Client: What surface does this minibinder cover?

Consultant: A patch on a thioredoxin-like fold domain-containing protein from Methanomicrobiales, where acidic and aromatic loop residues lie beside a helix. Every structure and binding outcome here is computed, not measured.

Client: The target sequence is MTASATLEIVGYSDSECSPFPCDENRTCGLSSCAPSGSLVKAFEALKSRVLKEFGECVTLKLTLLDDGAPDYIREIYERDHPAIPMILIEGKVIPVGRISWEPIRDAIASELQA

The starting binder is DPFEEVEREMRRFIRRRARRRRSPYLFLLDFHSAFARAFRRLRRRLGGVDARFSRRFRRIYRRLLALARRRQQ

Predicted starting complex, target first:
Amino acid sequence: MTASATLEIVGYSDSECSPFPCDENRTCGLSSCAPSGSLVKAFEALKSRVLKEFGECVTLKLTLLDDGAPDYIREIYERDHPAIPMILIEGKVIPVGRISWEPIRDAIASELQA
Amino acid sequence: DPFEEVEREMRRFIRRRARRRRSPYLFLLDFHSAFARAFRRLRRRLGGVDARFSRRFRRIYRRLLALARRRQQ
């Protein structure tokens, strides 16, 4: 396999689309997303679609913040304050702010063509 | 009342961490991680989430966030 990419989803297990940090300046607060559904379930649905379209070219990773953030995530968050769930392709944050198939598919395809 | 238990737990978290933080962003990240754990435990204890659960949770969250922000001054 000559091209590959790692897709990583970073977020809270019970908040598929809750932005972070949760304050009055965010477009989608925890209060508006409290019953939003499982990030784990959304990840599994995304995984199915990614594997169907890209197969072994893409490795998927889910990182849950419920028990604290790993150092590399803390560094990214301190630097860029990205939306949560974070969507990373080859370690670069994709500015989507939620798990959405079309933008993620397009970003994966772009990475694999580079 | 299980919601009041969560609020007490989170108030202690904020109080303990406010004096030790070095970055307001990392403090809020840690706050949200602790809050996510408490939410998961409460959801499991109550057997799910409905509109009433969400309204109570939101009220508690907003009070706690306001407190956390005051402690960052």
């Amino acid at each position: 396999m000559t091209a590959s990419a790692t897709l990583e989803i970073v977020g809270y297990s019970d908040s598929e689309c809750s932005p972070f940090p949760c304050d009055e300046n965010r477009t989608c607060g925890l209060s508006s997303c409290a019953p939003s559904g499982s990030l784990v379930k959304a990840f599994e649905a995304l995984k199915s679609r990614v594997l169907k379209e890209f197969g072994e070219c893409v490795t998927l990773k889910l990182t849950l913040l419920d028990d604290g953030a790993p150092d590399y995530i803390r560094e990214i968050y301190e630097r860029d304050h990205p939306a949560i769930p974070m969507i990373l392709i080859e370690g670069k944050v994709i500015p989507v702010g939620r798990i959405s198939w079309e933008p993620i598919r397009d970003a994966i395809a772009s990475e694999l063509q580079a | 009342d299980p919601f009041e238990e969560v609020e007490r737990e989170m108030r202690r978290f904020i109080r303990r961490r406010a004096r030790r933080r070095r970055s307001p962003y990392l403090f809020l990240l840690d706050f949200h991680s602790a809050f996510a754990r408490a939410f998961r435990r409460l959801r499991r204890r109550l057997g799910g989430v409905d509109a009433r659960f969400s309204r109570r949770f939101r009220r508690i969250y907003r009070r706690l966030l306001a407190l956390a922000r005051r402690r960052q001054q």

Trial 1 makes the binder mutations L26Q+D30G+L65W. In helix 2, L26 rests against target R74 and E78, and D30 pairs with that arginine. In helix 3, L65 grazes target D23.

Consultant: Predicted binding is far weaker, with no reliable placement. Losing both packing and charge pairing around target R74 may be responsible.

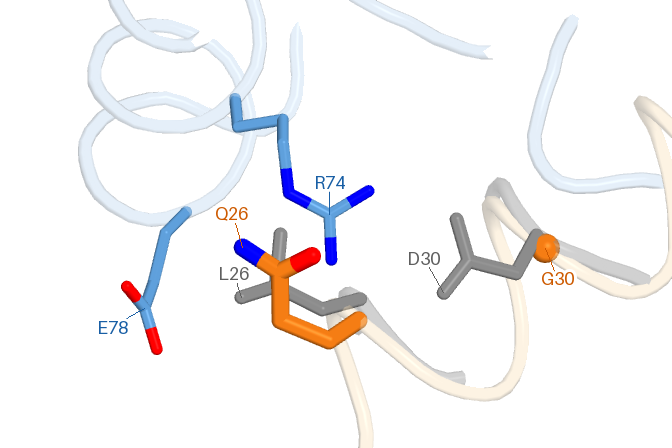
L26Q+D30G overlaid on the parent's pose near target R74 and E78, with old side chains gray, new ones orange and target residues blue. Each close-up shows one of several predicted models, with close polar atoms joined by dashes; the text goes by what most predictions agree on, which may be fewer bonds.

Client: Trial 2 is H32Q+S33T+S54R. H32 touches target Y12, S33 hydrogen-bonds to the target's L65 backbone, and S54, in helix 3, meets target P35.

Consultant: It scores above the start and becomes the parent, the design that mutations build on. Q32 and R54 keep the same partners, while T33 packs against and hydrogen-bonds to target Y12. Binder F39 gains target F20, though L29 loses a backbone hydrogen bond and R37 some packing. Threonine's extra methyl may help, but its effect isn't isolated.

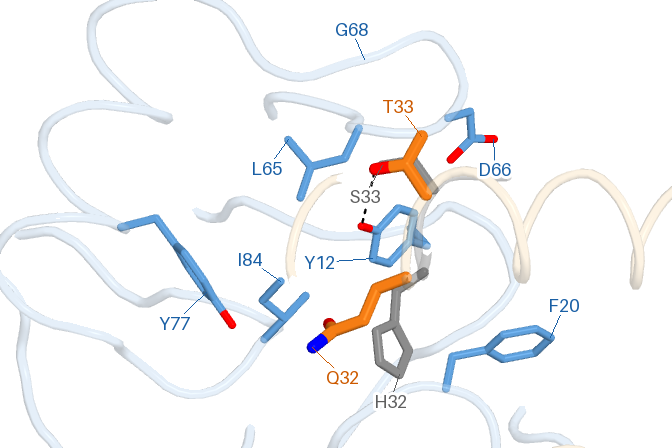
S33T+H32Q with target Y12, F20, L65 and Y77.

Client: What about Y25F+Y61F+R62M in trial 3? Y25 lies against target Y77 and H81, Y61 against target F20 and P21, and R62 brushes target D23.

Consultant: The modelled interface deteriorates sharply, leaving no dependable pose. Both rings survive, so the lost hydroxyls or positive charge may matter.

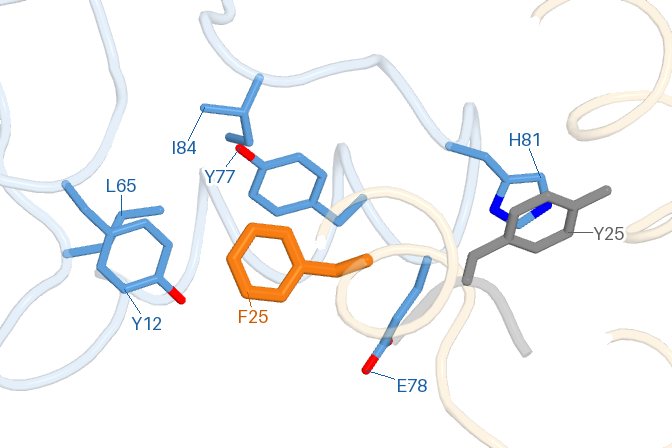
Y25F with target Y77, E78 and H81.

Client: Trial 4 is D30E+R40M+R43H. D30 pairs with target R74, and both binder arginines with target D14. R40 also bonds to target S13 and D66.

Consultant: Predicted affinity is much lower, and the placement is uncertain. Removing positive charges that face target aspartates is a likely cost.

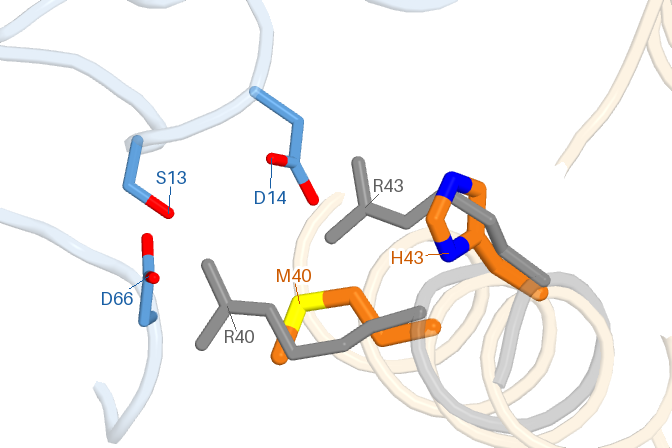
R40M+R43H overlaid on the parent's pose near target S13, D14 and D66.

Client: And trial 5, S23R+T33W? Loop residue S23 hydrogen-bonds to target E78, and T33 to target Y12.

Consultant: It scores far below the parent and finds no convincing fit. Tryptophan lacks threonine's hydroxyl and may be too bulky here.

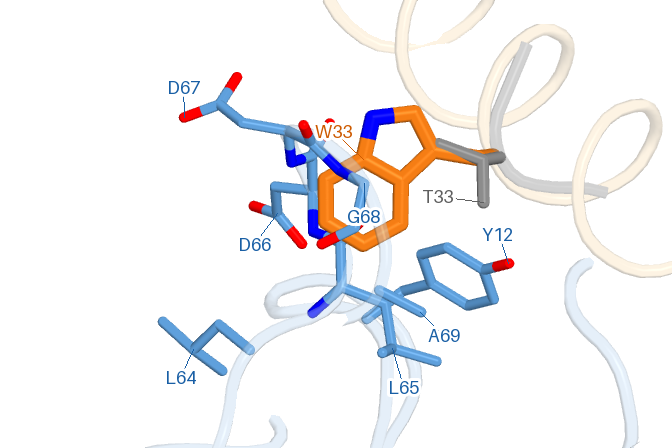
T33W overlaid on the parent's pose near target Y12, L65 and D66.

Client: Trial 6 combines L29K+T33I+F35Y. L29 sits against target R74 and Y77, T33 bonds to target Y12, and F35 touches target P21.

Consultant: Binding is predicted to be much weaker, with no trustworthy contacts. Lysine would put positive charge beside target R74, and isoleucine removes a hydroxyl. Either could hurt.

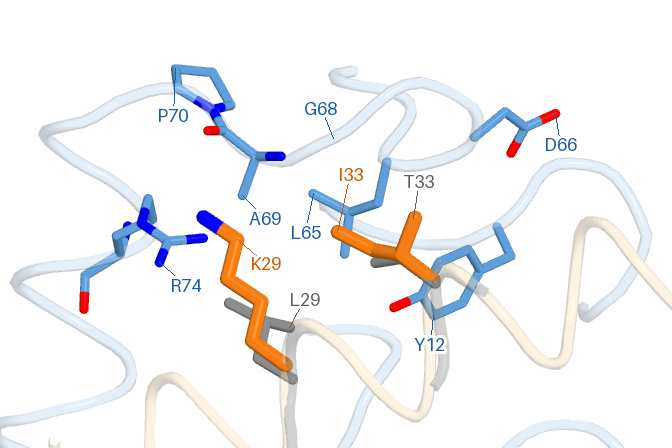
L29K+T33I overlaid on the parent's pose near target Y12 and R74.

Client: Trial 7 is R20H+R40K. Loop residue R20 has no lasting partner, while R40 engages target S13, D14 and D66.

Consultant: Predicted affinity is about the same, so the parent stays. K40 holds target S13 and D66 without the D14 salt bridge, suggesting lysine can do most of arginine's job.

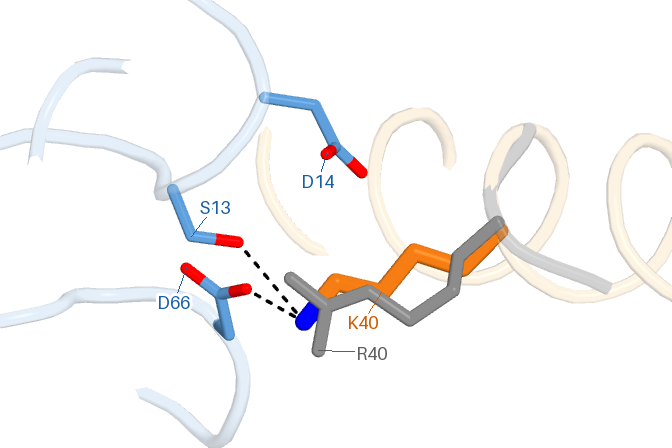
R40K with target S13, D14 and D66.

Client: How does trial 8, L29V+R54I+R69H, fare? L29 contacts target R74 and Y77, R54 contacts target P35, and R69 has no consistent partner.

Consultant: It scores far below the parent, with its position unresolved. Valine is shorter than leucine and less suited to helices, which may contribute.

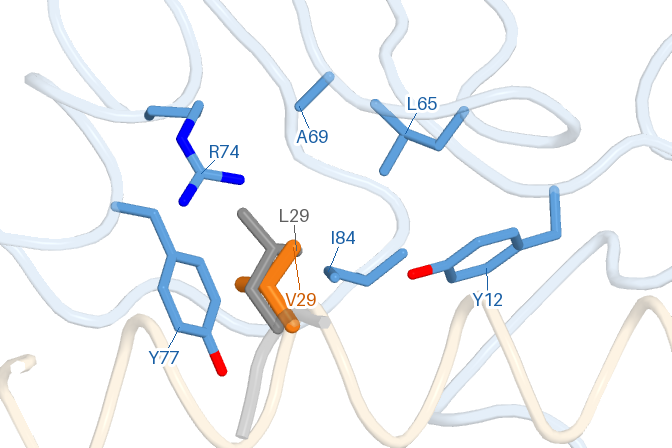
L29V overlaid on the parent's pose near target Y12, R74 and Y77.

Client: Trial 9 brings Y25R+L29T+R37L. Y25 and L29 share target Y77, while R37 hydrogen-bonds to the target backbone at D66 and D67.

Consultant: The modelled interface deteriorates badly, and no clear pose emerges. Packing against the target helix probably suffers, and leucine cannot replace arginine's side-chain hydrogen bonds.

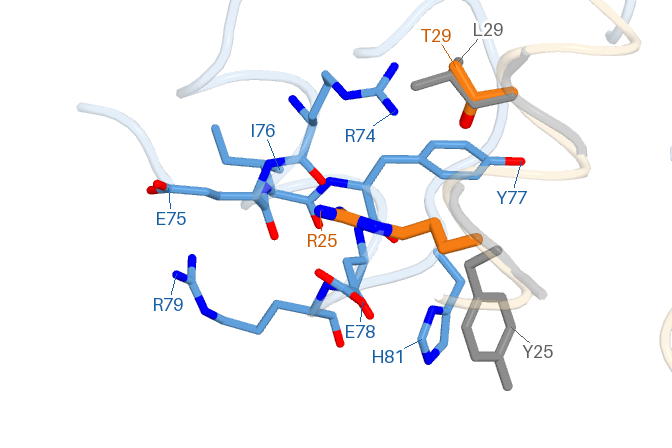
L29T+Y25R overlaid on the parent's pose near target R74, Y77 and H81.

Client: Trial 10 is L26D+R37W+R40N. L26 leans on target R74 and E78, and both binder arginines reach the target's D66 loop.

Consultant: Predicted binding is far weaker, and the binder sits differently. D26 has no stable contact, W37 meets target P95, and N40 skims target A83 and G97. The added negative and lost positive charges plausibly disfavor the original acidic patch.

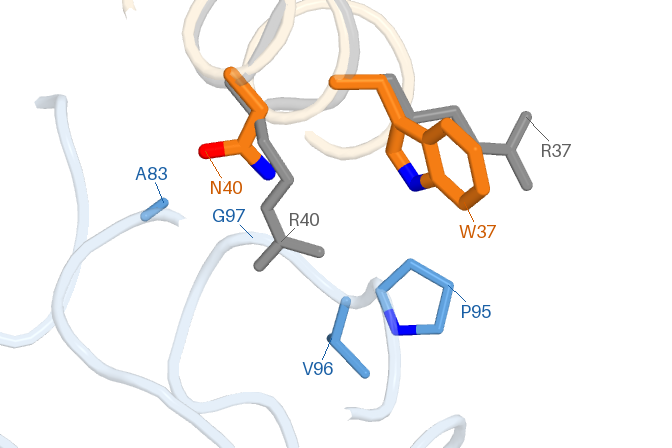
R40N+R37W near target A83, P95 and G97, with the old binder overlaid on the new pose.

Client: What of L26R+Q32Y+R54I in trial 11? L26 touches target R74 and E78, Q32 target Y12, and R54 target P35.

Consultant: Affinity is predicted to be far lower, without a credible placement. Binder R26 might repel target R74, but there are no contacts to settle the cause.

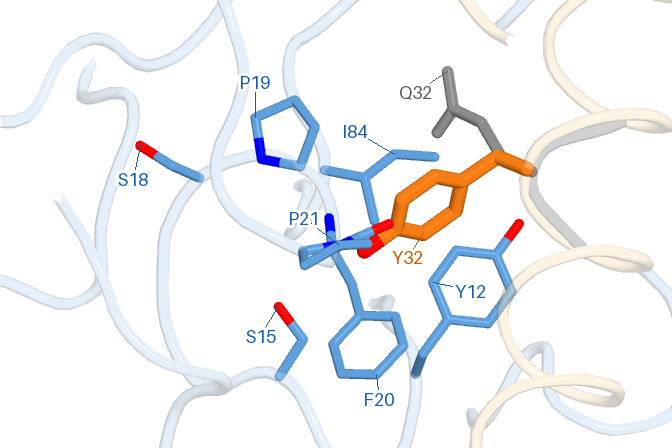
Q32Y overlaid on the parent's pose near target Y12, P19 and I84.

Client: Trial 12 is D30H+T33S+R54G. The old residues meet target R74, Y12 and P35, respectively.

Consultant: This scores far below the parent and has no reliable pose. The starting binder tolerates S33, so the lost salt bridge or a helix-loosening glycine seems the likelier cause.

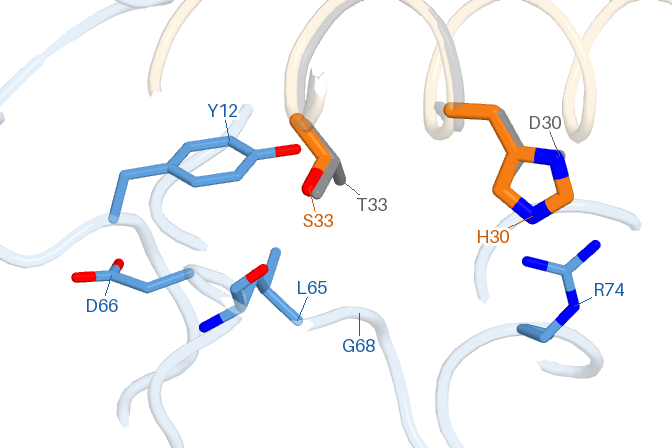
T33S+D30H overlaid on the parent's pose near target Y12 and R74.

Client: And trial 13, Y25M+R40L+Y61H? Y25 contacts target Y77 and H81, R40 bridges target D14 and D66, and Y61 covers target F20 and P21.

Consultant: Predicted binding is much weaker, and the arrangement is uncertain. Leucine cannot pair with aspartates, and replacing the tyrosines may cost packing too.

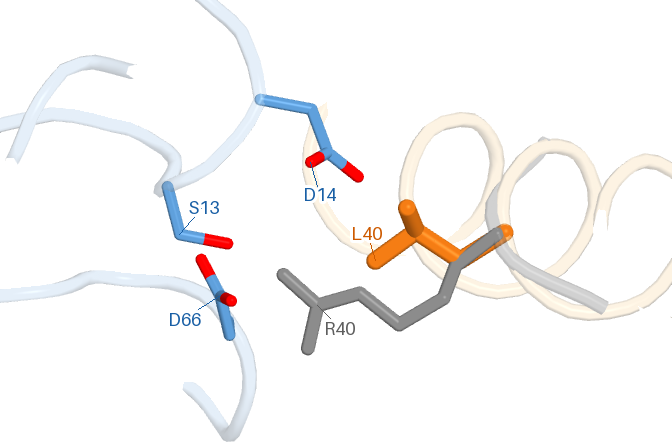
R40L overlaid on the parent's pose near target S13, D14 and D66.

Client: Trial 14 is L29S+A36L+F57Y. L29 meets target R74 and Y77, A36 nestles against target Y12 and F20, and F57 touches target P21.

Consultant: The modelled interface deteriorates greatly, with no well-defined fit. Serine may leave a gap, while leucine may crowd the target's rings.

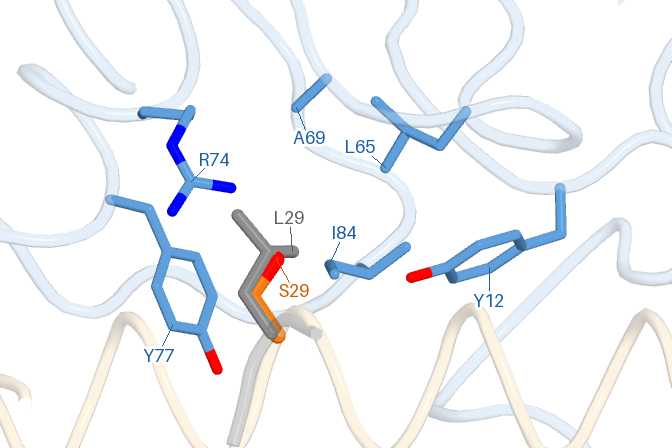
L29S overlaid on the parent's pose near target Y12, R74 and Y77.

Client: Trial 15 is R21Y+R43K. Loop residue R21 lies near target R74, and R43 packs and pairs with target D14.

Consultant: Predicted affinity is higher, making this the new parent. Y21 only grazes target R74, and K43 keeps the salt bridge. Binder R22 and R37 gain salt bridges to target E78 and D67, respectively, while binder S23 trades its hydrogen bond for packing. Relieving repulsion between arginines may explain the gain, though neither mutation appears alone.

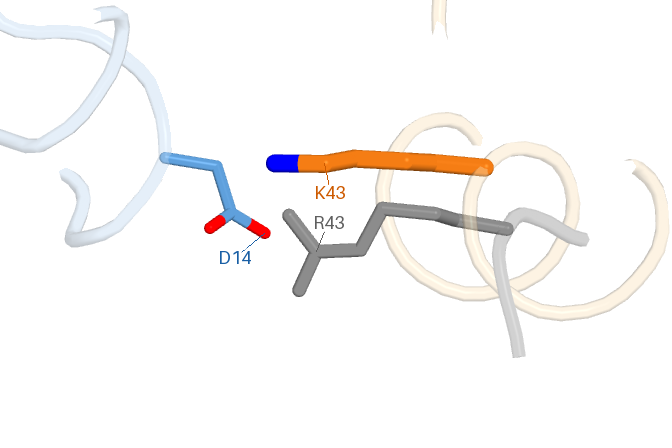
R43K with target D14.

Client: Trial 16 is I14V+Q32W+R40K. I14, in helix 1, has no regular target contact. In this parent, Q32 hydrogen-bonds to target Y77, and R40 pairs with target D66.

Consultant: The modelled interface improves, and these mutations are kept. W32 packs against target Y12, P19, Y77 and I84, K40 bonds to target S13, D14 and D66, and V14 still lacks a partner. Binder L29 and T33 add hydrogen bonds to target Y12 and L65, respectively. Since R40K accompanies little change in trial 7, tryptophan's broad ring is the likeliest contributor, though that is an inference.

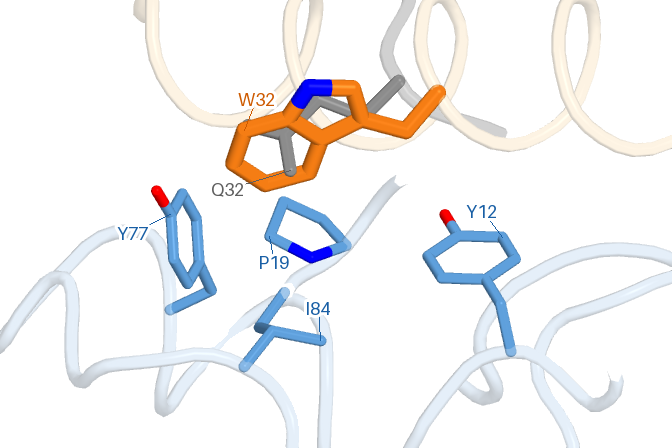
Q32W with target Y12, P19, Y77 and I84.

Client: Which design is best overall?

Consultant: That one, carrying I14V+R21Y+H32W+S33T+R40K+R43K+S54R. Its predicted binding is far stronger than the starting design's, and its interface is confidently modelled.

Its sequence is DPFEEVEREMRRFVRRRARRYRSPYLFLLDFWTAFARAFKRLKRRLGGVDARFRRRFRRIYRRLLALARRRQQ

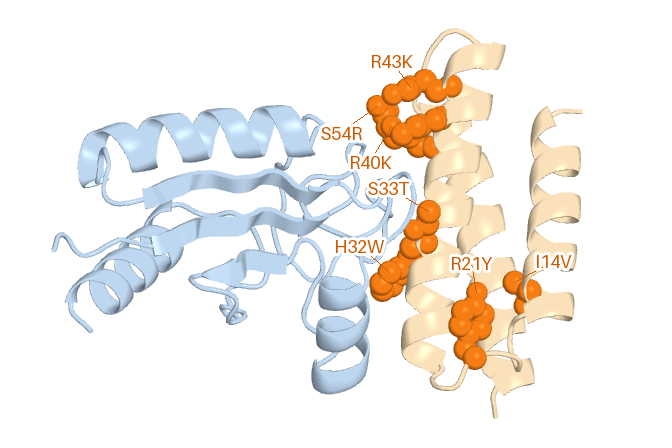
The final complex, with target pale blue, binder pale orange and side chains differing from the start as orange spheres.

Client: So what does this target want from a binder?

Consultant: The predictions favor an interface carried by helix 2. Binder Y25, L26 and L29 supply aromatic and nonpolar packing against the target helix. Around target Y12, the favored combination is a large aromatic at binder position 32, threonine at 33 and a small residue at 36. Binder F35 and F57 cover target F20.

Complementary charges surround that core: binder D30 for target R74, and positive side chains at 22, 37, 40, 43 and 62 for the target's acids, with lysine serving at 40 and 43.

The predictions argue against polar or smaller replacements for the leucines at 26 and 29, bulk at 33 or 36, and uncharged residues at 37 or 40. Because every trial combines mutations, these single-position preferences remain inferences.